Mutations in a nanobody designed against a VOC domain-containing protein

The target was a VOC domain-containing protein from Alphaproteobacteria, and the sequence used may represent one domain of it. Its site was an arginine-rich set of strands with neighboring loops.

Target sequence: MHLRLELFVDDVPRSLAFYVDVLGFAVAAEGEGDYVQLHRGAAVLSLNRREGLPDDHPVQAAPGIPLGKGIEIVLQVDDIVRLHESVRASGWPLAAPLMRRPWDCADFRLVDPDGYYLRLTD

Starting nanobody (VHH, 125 residues): DVQLVESGGGLVNPGGSLRLSCAASGRTFSDLAMGWFRQAPGKEREFVVAIYSDGGTSDAVSLEGRFTISRDNAKNTVYLQINSLRPEDTAVYYCASAEDRPGYDVDLERDFDYWGQGTLVTVSS

Predicted complex (target, then binder):
């Protein structure tokens, strides 16, 4: 069994720029309309327009209410320090700084353009 | 209903060391996570270090391990040892406390419930 996430977003080009230019994902496939599938290593994310979801769709919420609450997307990376410096160089704000943890790892936190919460960890 | 009082701030030379203390009262100290934050003039308050109730610690990697937190539960006191002081370490240093919830991180400013009034550290240039 493999995991893939589909993120519903307000602006696919904006989210694409974040995941590609800030987090180093690559485009794996493009579908109908604005649908895009991204990957980096084993991590697979898809982006699609939130506006295309019906109002009664299980993942949809009222306009202005962020989606994806109740989850934290954890991305494990090989070189956390290098990724952290790349993110800082991009100018994207950190939600939490790079911290050394008592369980012998380091992580930092980001919020994507739509409010999806990410933990980058080694 | 936790009261926190920092002490030990002052003027120090670059390359020097300083130990800050934070005395806690009003609640069982041994159950708390404790942290140190700092705010330089004109900057946002930033995380420095934290210590959990089990003694585990977290520190900001950007501070290069120069900041060490420790606790003395018998004295209800947490300490911040600052080594290799630099002019950019000039700031008001704040002690803070939070409930320690196993399995949950306590290291964001919003996670801390009680705050001291701060102690000023000035590193001469």
């Amino acid at each position: 069994m493999h995991l893939r996430l589909e993120l519903f977003v307000d602006d696919v080009p904006r989210s694409l720029a974040f995941y590609v230019d800030v987090l180093g994902f690559a485009v794996a496939a493009e579908g109908e309309g604005d649908y895009v599938q991204l990957h980096r290593g084993a991590a697979v994310l898809s982006l699609n327009r939130r506006e295309g979801l019906p109002d009664d769709h299980p993942v949809q919420a009222a306009p202005g209410i962020p989606l994806g609450k109740g989850i934290e997307i954890v991305l494990q990376v090989d070189d956390i320090v290098r990724l952290h410096e790349s993110v800082r160089a991009s100018g994207w704000p950190l939600a939490a700084p790079l911290m050394r943890r008592p369980w012998d790892c380091a992580d930092f936190r980001l919020v994507d353009p739509d409010g999806y919460y990410l933990r980058l960890t080694d | 209903d936790v009261q926190l009082v920092e002490s030990g701030g002052g003027l120090v030379n670059p390359g020097g060391s300083l130990r800050l203390s934070c005395a806690a009262s009003g609640r069982t100290f041994s159950d708390l996570a404790m942290g140190w934050f700092r705010q330089a003039p004109g900057k946002e308050r930033e995380f420095v270090v934290a210590i959990y109730s089990d003694g585990g610690t977290s520190d900001a990697v950007s501070l290069e391990g120069r900041f060490t937190i420790s606790r003395d539960n018998a004295k209800n006191t947490v300490y911040l040892q600052i080594n290799s002081l630099r002019p950019e370490d000039t700031a008001v240093y704040y002690c803070a406390s939070a409930e320690d919830r196993p399995g949950y991180d306590v290291d964001l400013e919003r996670d801390f419930d009680y705050w001291g009034q701060g102690t000023l550290v000035t590193v001469s240039s």

Numbering is sequential along each chain and follows no antibody scheme. The site comprised target M99, R100, R101, R109 and Y117 in strands, and E72, A95, A96, P97, L98 and P102 in loops. Every structure here, and every gain, loss or tie, was computed rather than measured.

In the starting model, nanobody framework residue F47 rested on target M99, while framework V61 paired its backbone with target L98 and lay against L98, M99 and R100. In CDR2, Y52 covered target P102, and D59 held target R100 by a backbone hydrogen bond and a salt bridge. In CDR3, D105 and D107 formed salt bridges with target R109 and R101, respectively, and L108 touched target A96. A script chose the mutations, all in the nanobody, and each round was built on and compared with the current lead, initially this design.

Round 1 introduced S58F/D107E, which was superior by the score and became the current lead. In CDR2, S58 had hardly reached the target, whereas F58 lay against target M99 and R101. In CDR3, the longer E107 exchanged contacts with target M99 and R101 for a salt bridge to R109 and a hydrogen bond to Y117, despite approaching the like-charged E72. Nanobody Y52 also gained a hydrogen bond to target R101, and both Y52 and D105 met target W103. Added nonpolar contact and the acid's longer reach could each have helped.

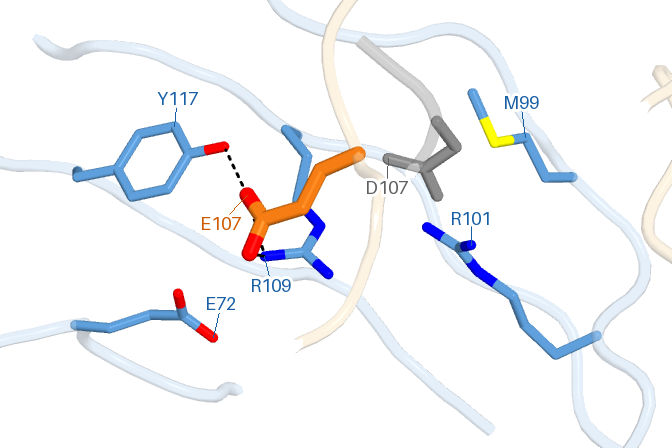
D107E beside target E72, M99, R101, R109 and Y117, with the old side chain gray, the new one orange and target residues blue. Each close-up shows one of several predicted models, with close polar atoms joined by dashes; the description keeps to bonds found in a majority of the models.

Round 2 made T57G in CDR2, a better predicted binder that was carried forward. Threonine and glycine alike only grazed target R100, R101 and P102, so the contacts did not explain the gain.

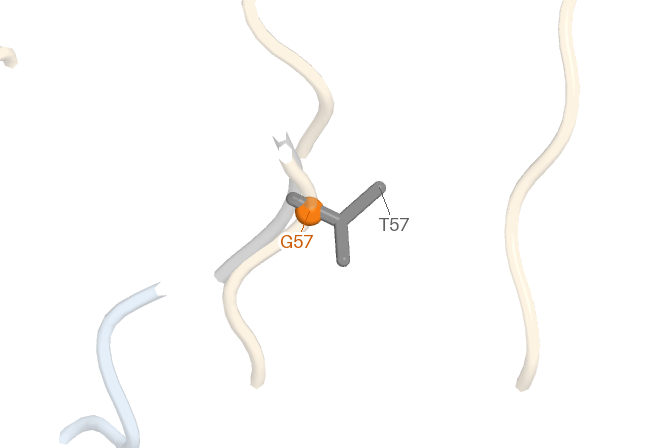
T57G, with no target residue close enough to be drawn.

In round 3, D59E/E107F was strongly disfavored by the calculation. No reliable pose was obtained, so the new contacts were unknown. Phenylalanine could not have reproduced the polar bonds of E107 to target R109 and Y117, and the longer acid at 59 may have fitted poorly beside target R100.

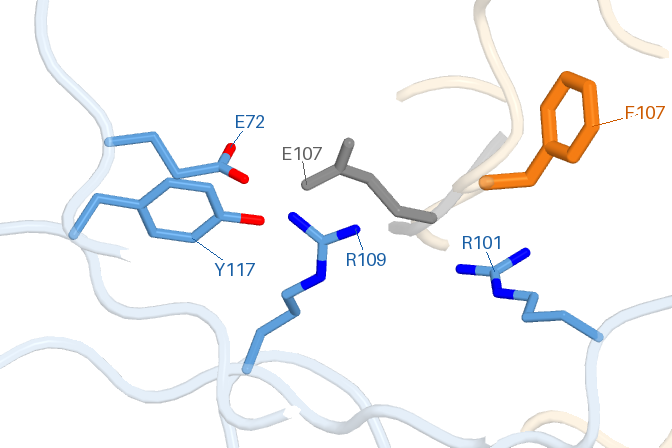
E107F laid onto the earlier design's pose, near target E72, R101, R109 and Y117.

Round 4 tested E107D/L108I, which was inferior by the score. Aspartate formed salt bridges with target R101 and R109 but lost the hydrogen bond to Y117. I108 settled against target A95, which leucine had only brushed. The result was consistent with a value for glutamate's reach to the tyrosine, although the isoleucine could also have been responsible.

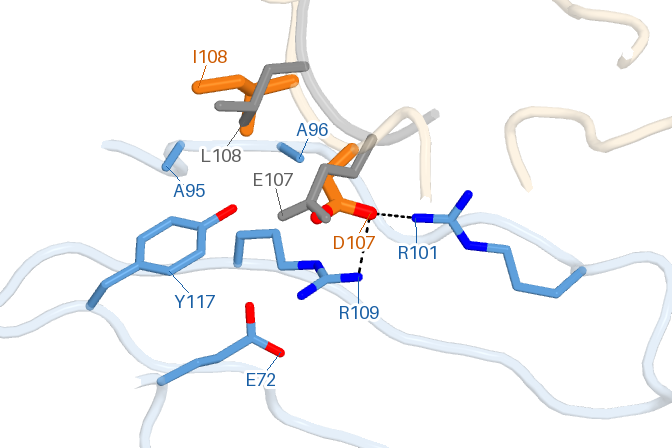
E107D/L108I with target E72, A95, A96, R101, R109 and Y117.

Y52A/D59E/D105P, in round 5, was a far poorer predicted binder. It could not be placed on the target with confidence. Alanine lacked the ring and hydroxyl with which Y52 engaged target R101, P102 and W103, while proline removed the charge facing target R109 and may have constrained CDR3. D59E had now appeared in two variants without a dependable pose, but never alone.

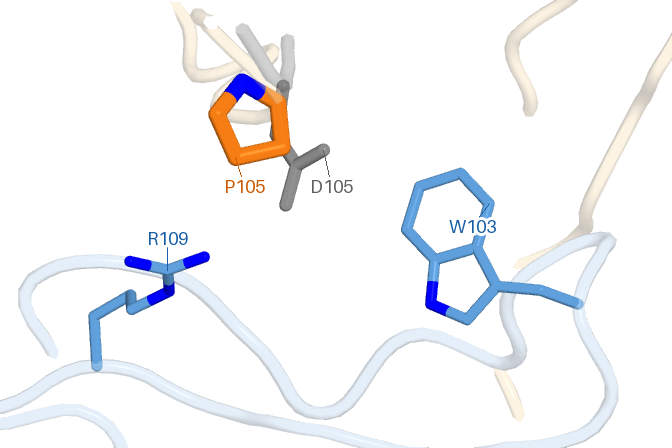
D105P laid onto the earlier design's pose, near target W103 and R109.

Round 6 combined G57I/E107K and was markedly inferior by the score. I57 stayed at the margin of the interface, and nanobody L108 gained contact with target A96. K107 formed a salt bridge with target E72, but it put a positive charge beside R109 and lost the bond to Y117. This suggested that complementing the arginine mattered more than complementing the nearby glutamate.

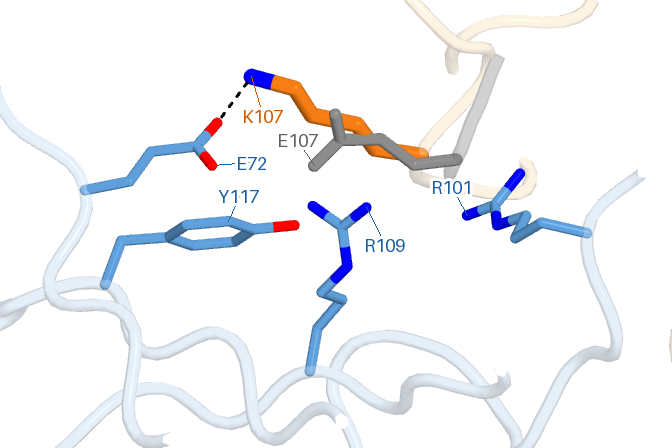
E107K among target E72, R101, R109 and Y117.

The calculation strongly disfavored F58Q/E107I in round 7. Q58 still lay on target M99 and R101 and added a hydrogen bond to R101, but nanobody Y52 and the V106 backbone both lost theirs to that arginine. I107 gave up the bonds to target R109 and Y117 and scarcely reached R101. The one new bond apparently did not make up for these losses.

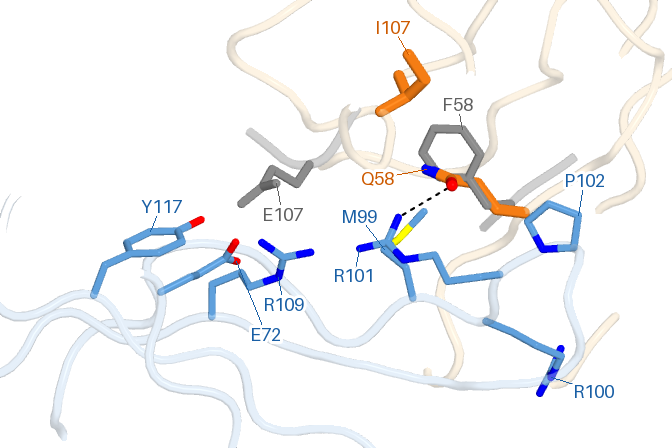
F58Q/E107I with target E72, M99, R100, R101, P102, R109 and Y117.

Round 8 made the single mutation D105E, a poorer predicted binder. Aspartate had formed a salt bridge with target R109, and glutamate extended this to R101 and R119, while remaining against W103 and near the target's own D107. The contacts did not account for the decline, which showed that extra modelled salt bridges need not improve a design.

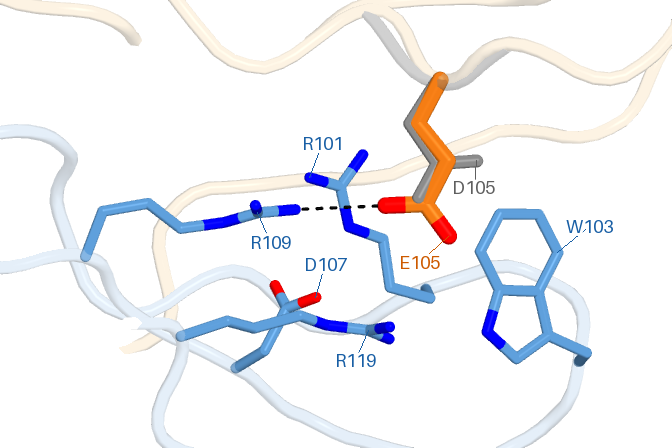
D105E near target R101, W103, D107, R109 and R119.

In round 9, F58Y/V106T was far inferior by the score. Tyrosine covered target M99 and R101 as phenylalanine had, but the backbone hydrogen bond from CDR3 position 106 to target R101 disappeared. Each mutation put a hydroxyl on a nonpolar side chain. Threonine may have shifted the loop, though a cost from the tyrosine could not be excluded.

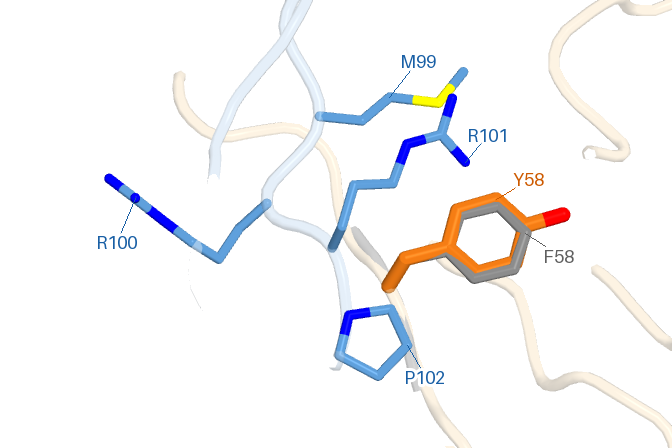
F58Y beside target M99, R100, R101 and P102.

Round 10 examined Y52F/D105Y, a much poorer predicted binder. F52 stayed on target P102 and W103 but had no hydroxyl to bond with R101. Y105 remained against target W103 without the salt bridge to R109. Preserving the packing therefore seemed insufficient when both polar links were removed.

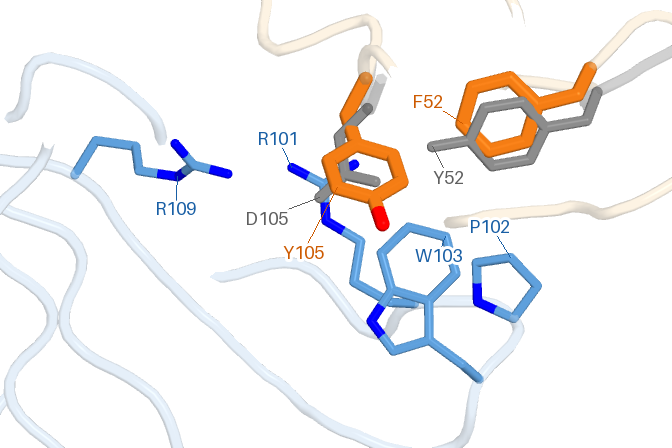
Y52F/D105Y with target R101, P102, W103 and R109.

D59K/V106I, in round 11, was heavily disfavored by the calculation. Both positions kept their backbone hydrogen bonds, 59 to target R100 and 106 to target R101. Lysine, however, replaced the salt bridge to R100 with a charge of the arginine's own sign. That was a plausible cause, although the bulkier I106 was not tested separately.

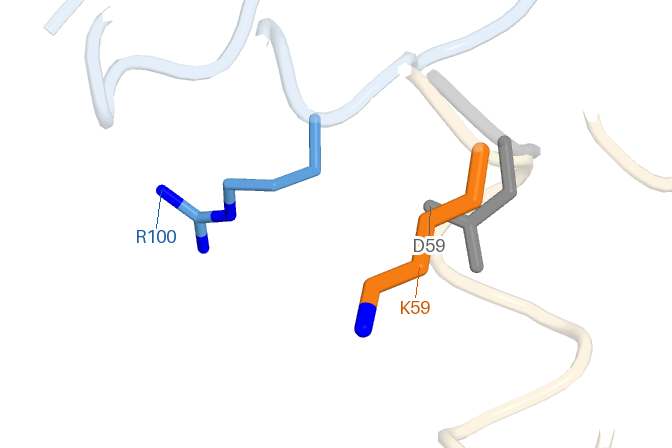
D59K beside target R100.

Round 12 introduced Y52R/D105Y/E107D and was inferior by the score, by a wide margin. R52 made no lasting target contact, forfeiting the tyrosine's hold on R101, P102 and W103, and nanobody V106 lost its backbone bond to R101. Y105 traded the salt bridge with target R109 for packing on R101 and a hydrogen bond to R119. Nanobody D107 bridged target R101 and R109 and touched M99 but missed Y117, while L108 met target A96. The gains apparently did not offset the lost hydrogen bonds and the added positive charge.

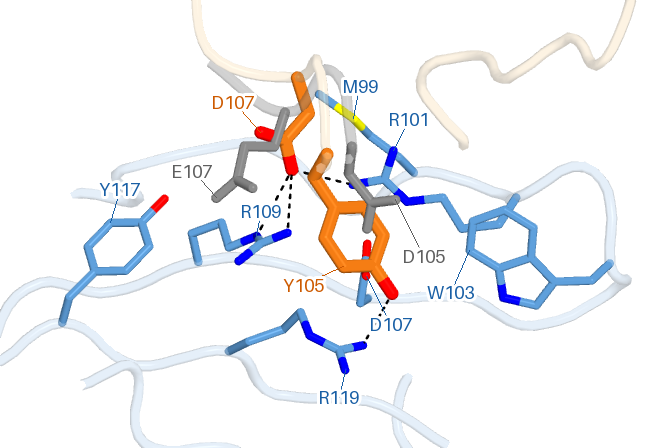
E107D and D105Y with target M99, R101, W103, D107, R109, Y117 and R119.

In round 13, D59N/E99R/R110G was favored by the calculation and became the current lead, retaining F58, G57 and E107. N59 kept the backbone bond to target R100, and nanobody framework residue E64 took over the salt bridge. Nanobody D105 lost its bridge to target R109 but also its unfavorable approach to target D107, and L108 now rested on target A95, R109 and Y117. CDR3 positions 99 and 110 had no persistent target contact before or after, so any effect of theirs was presumably indirect. No single mutation could be credited, but an acid at 59 was evidently dispensable in this setting.

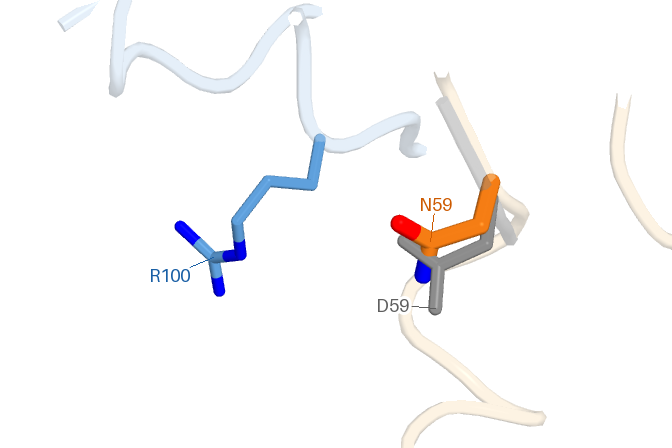
D59N beside target R100.

Round 14 tested N59W/E107I/L108V, a far poorer predicted binder. No trustworthy pose emerged. Tryptophan may have crowded the backbone pairing with target R100, isoleucine could not make the polar bonds to R109 and Y117, and valine shortened the side chain that had covered A95, R109 and Y117.

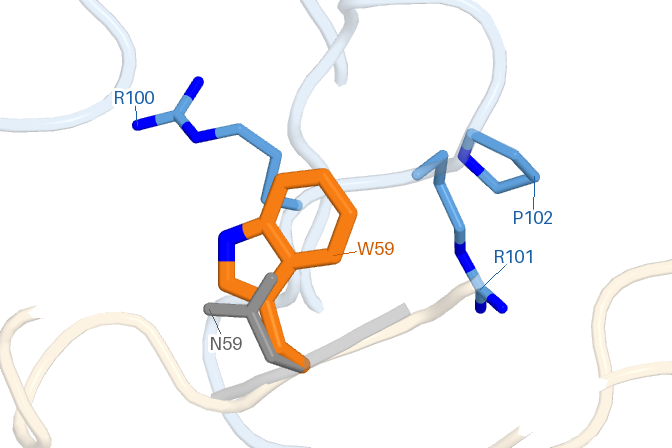
N59W laid onto the earlier design's pose, near target R100, R101 and P102.

G56I/D105E/E107Y, in round 15, was greatly inferior by the score. Its placement was also too uncertain to assign contacts. In the current lead, CDR2 residue G56 only skimmed target P102 and D105 only skimmed target R109. Removing the charge of E107 was a likely contributor, but isoleucine might also have strained CDR2, and D105E had been disfavored alone in an earlier lead.

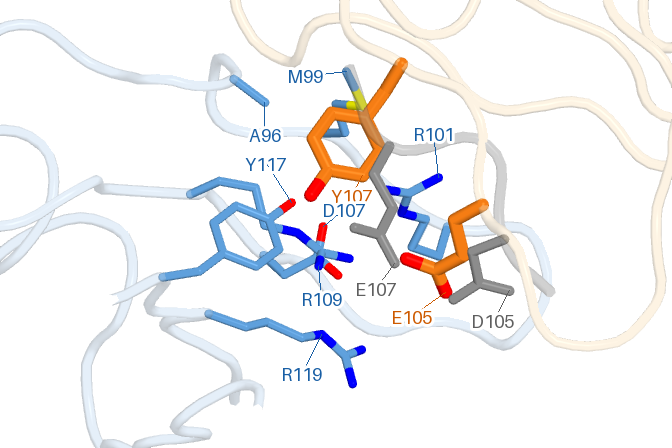
E107Y and D105E laid onto the earlier design's pose, with target A96, M99, R101, D107, R109, Y117 and R119.

Round 16 made G57L, which was about equal by the score and was not carried forward. Leucine, like glycine, made only glancing contact with target R100, R101 and P102, suggesting room for a side chain but little for it to gain.

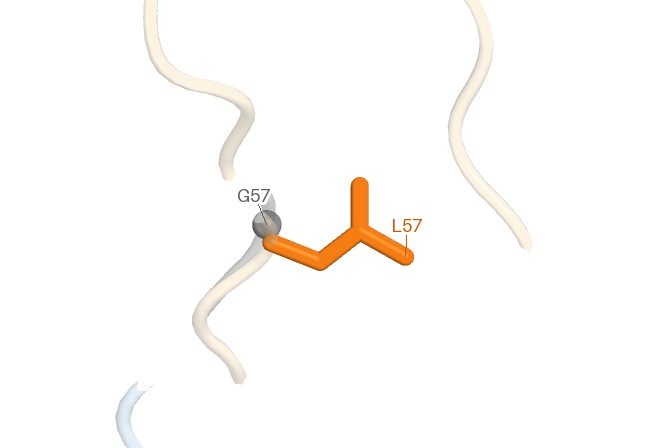
G57L, with no target residue near enough to be shown.

In round 17, G57Y/F58L/L108A was disfavored by the calculation. Y57 remained peripheral. L58 kept contact with target R101 but lost M99, and A108 gave up leucine's packing on target A95, R109 and Y117. Reduced nonpolar contact at 58, 108 or both was the simplest interpretation.

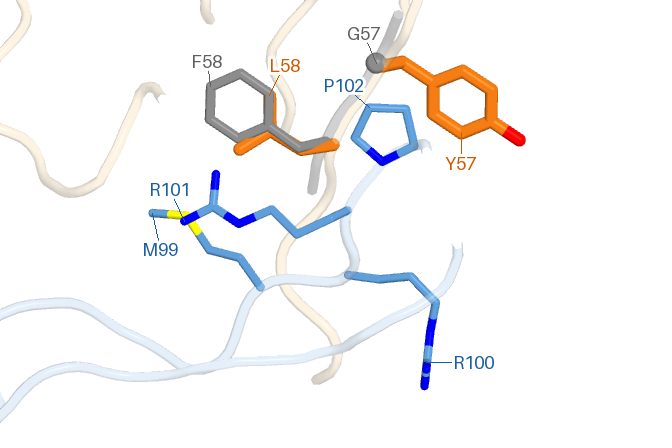
F58L and G57Y near target M99, R100, R101 and P102.

Round 18 introduced G57D, with no appreciable change in predicted binding, and the current lead was retained. Despite its charge, aspartate formed no salt bridge with target R100 or R101 and remained at the edge of the site.

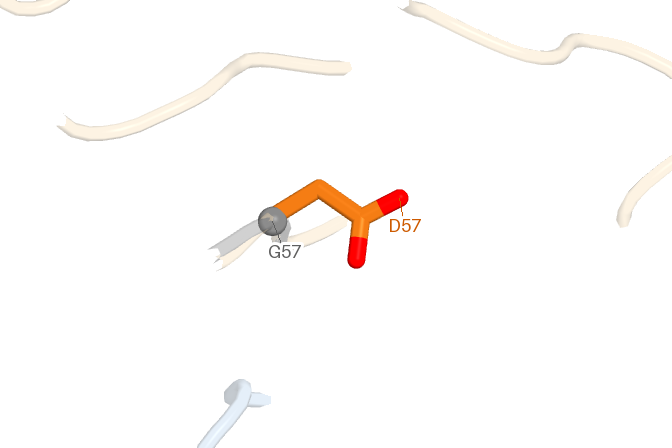
G57D, with no target residue within drawing range.

The best design overall was that of round 13, carrying T57G/S58F/D59N/E99R/D107E/R110G relative to the start. It was a far better predicted binder than the starting nanobody, and its interface was modelled with confidence.

Final sequence: DVQLVESGGGLVNPGGSLRLSCAASGRTFSDLAMGWFRQAPGKEREFVVAIYSDGGGFNAVSLEGRFTISRDNAKNTVYLQINSLRPEDTAVYYCASARDRPGYDVELEGDFDYWGQGTLVTVSS

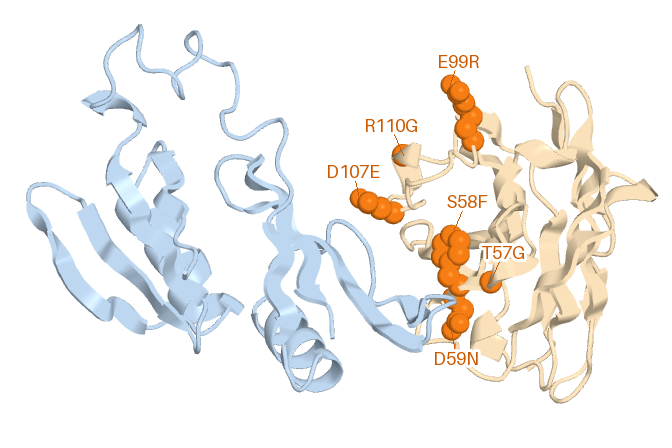
The final complex, with the target pale blue, the nanobody pale orange and side chains differing from the start as orange spheres.

Taken together, the predictions favored a binder that paired backbones with target L98 and R100, through V61 and N59, and covered target M99 with nonpolar side chains at 47, 58 and 61, including phenylalanine at 58. They favored hydrogen bonds to target R101 from tyrosine at 52 and the backbone of valine at 106, and an acidic partner for target R100, finally supplied by E64. In CDR3, they favored glutamate at 107, reaching both target R109 and Y117, with leucine at 108 packed alongside. Position 57 accepted glycine, leucine or aspartate about equally.

The predictions argued against lengthening the acid at 105. They also disfavored variants with positive charge at 52, 59 or 107, glutamate or tryptophan at 59, no acid at 107, or smaller side chains at 58 and 108, although these mutations were seen only in combinations and their individual costs remained uncertain.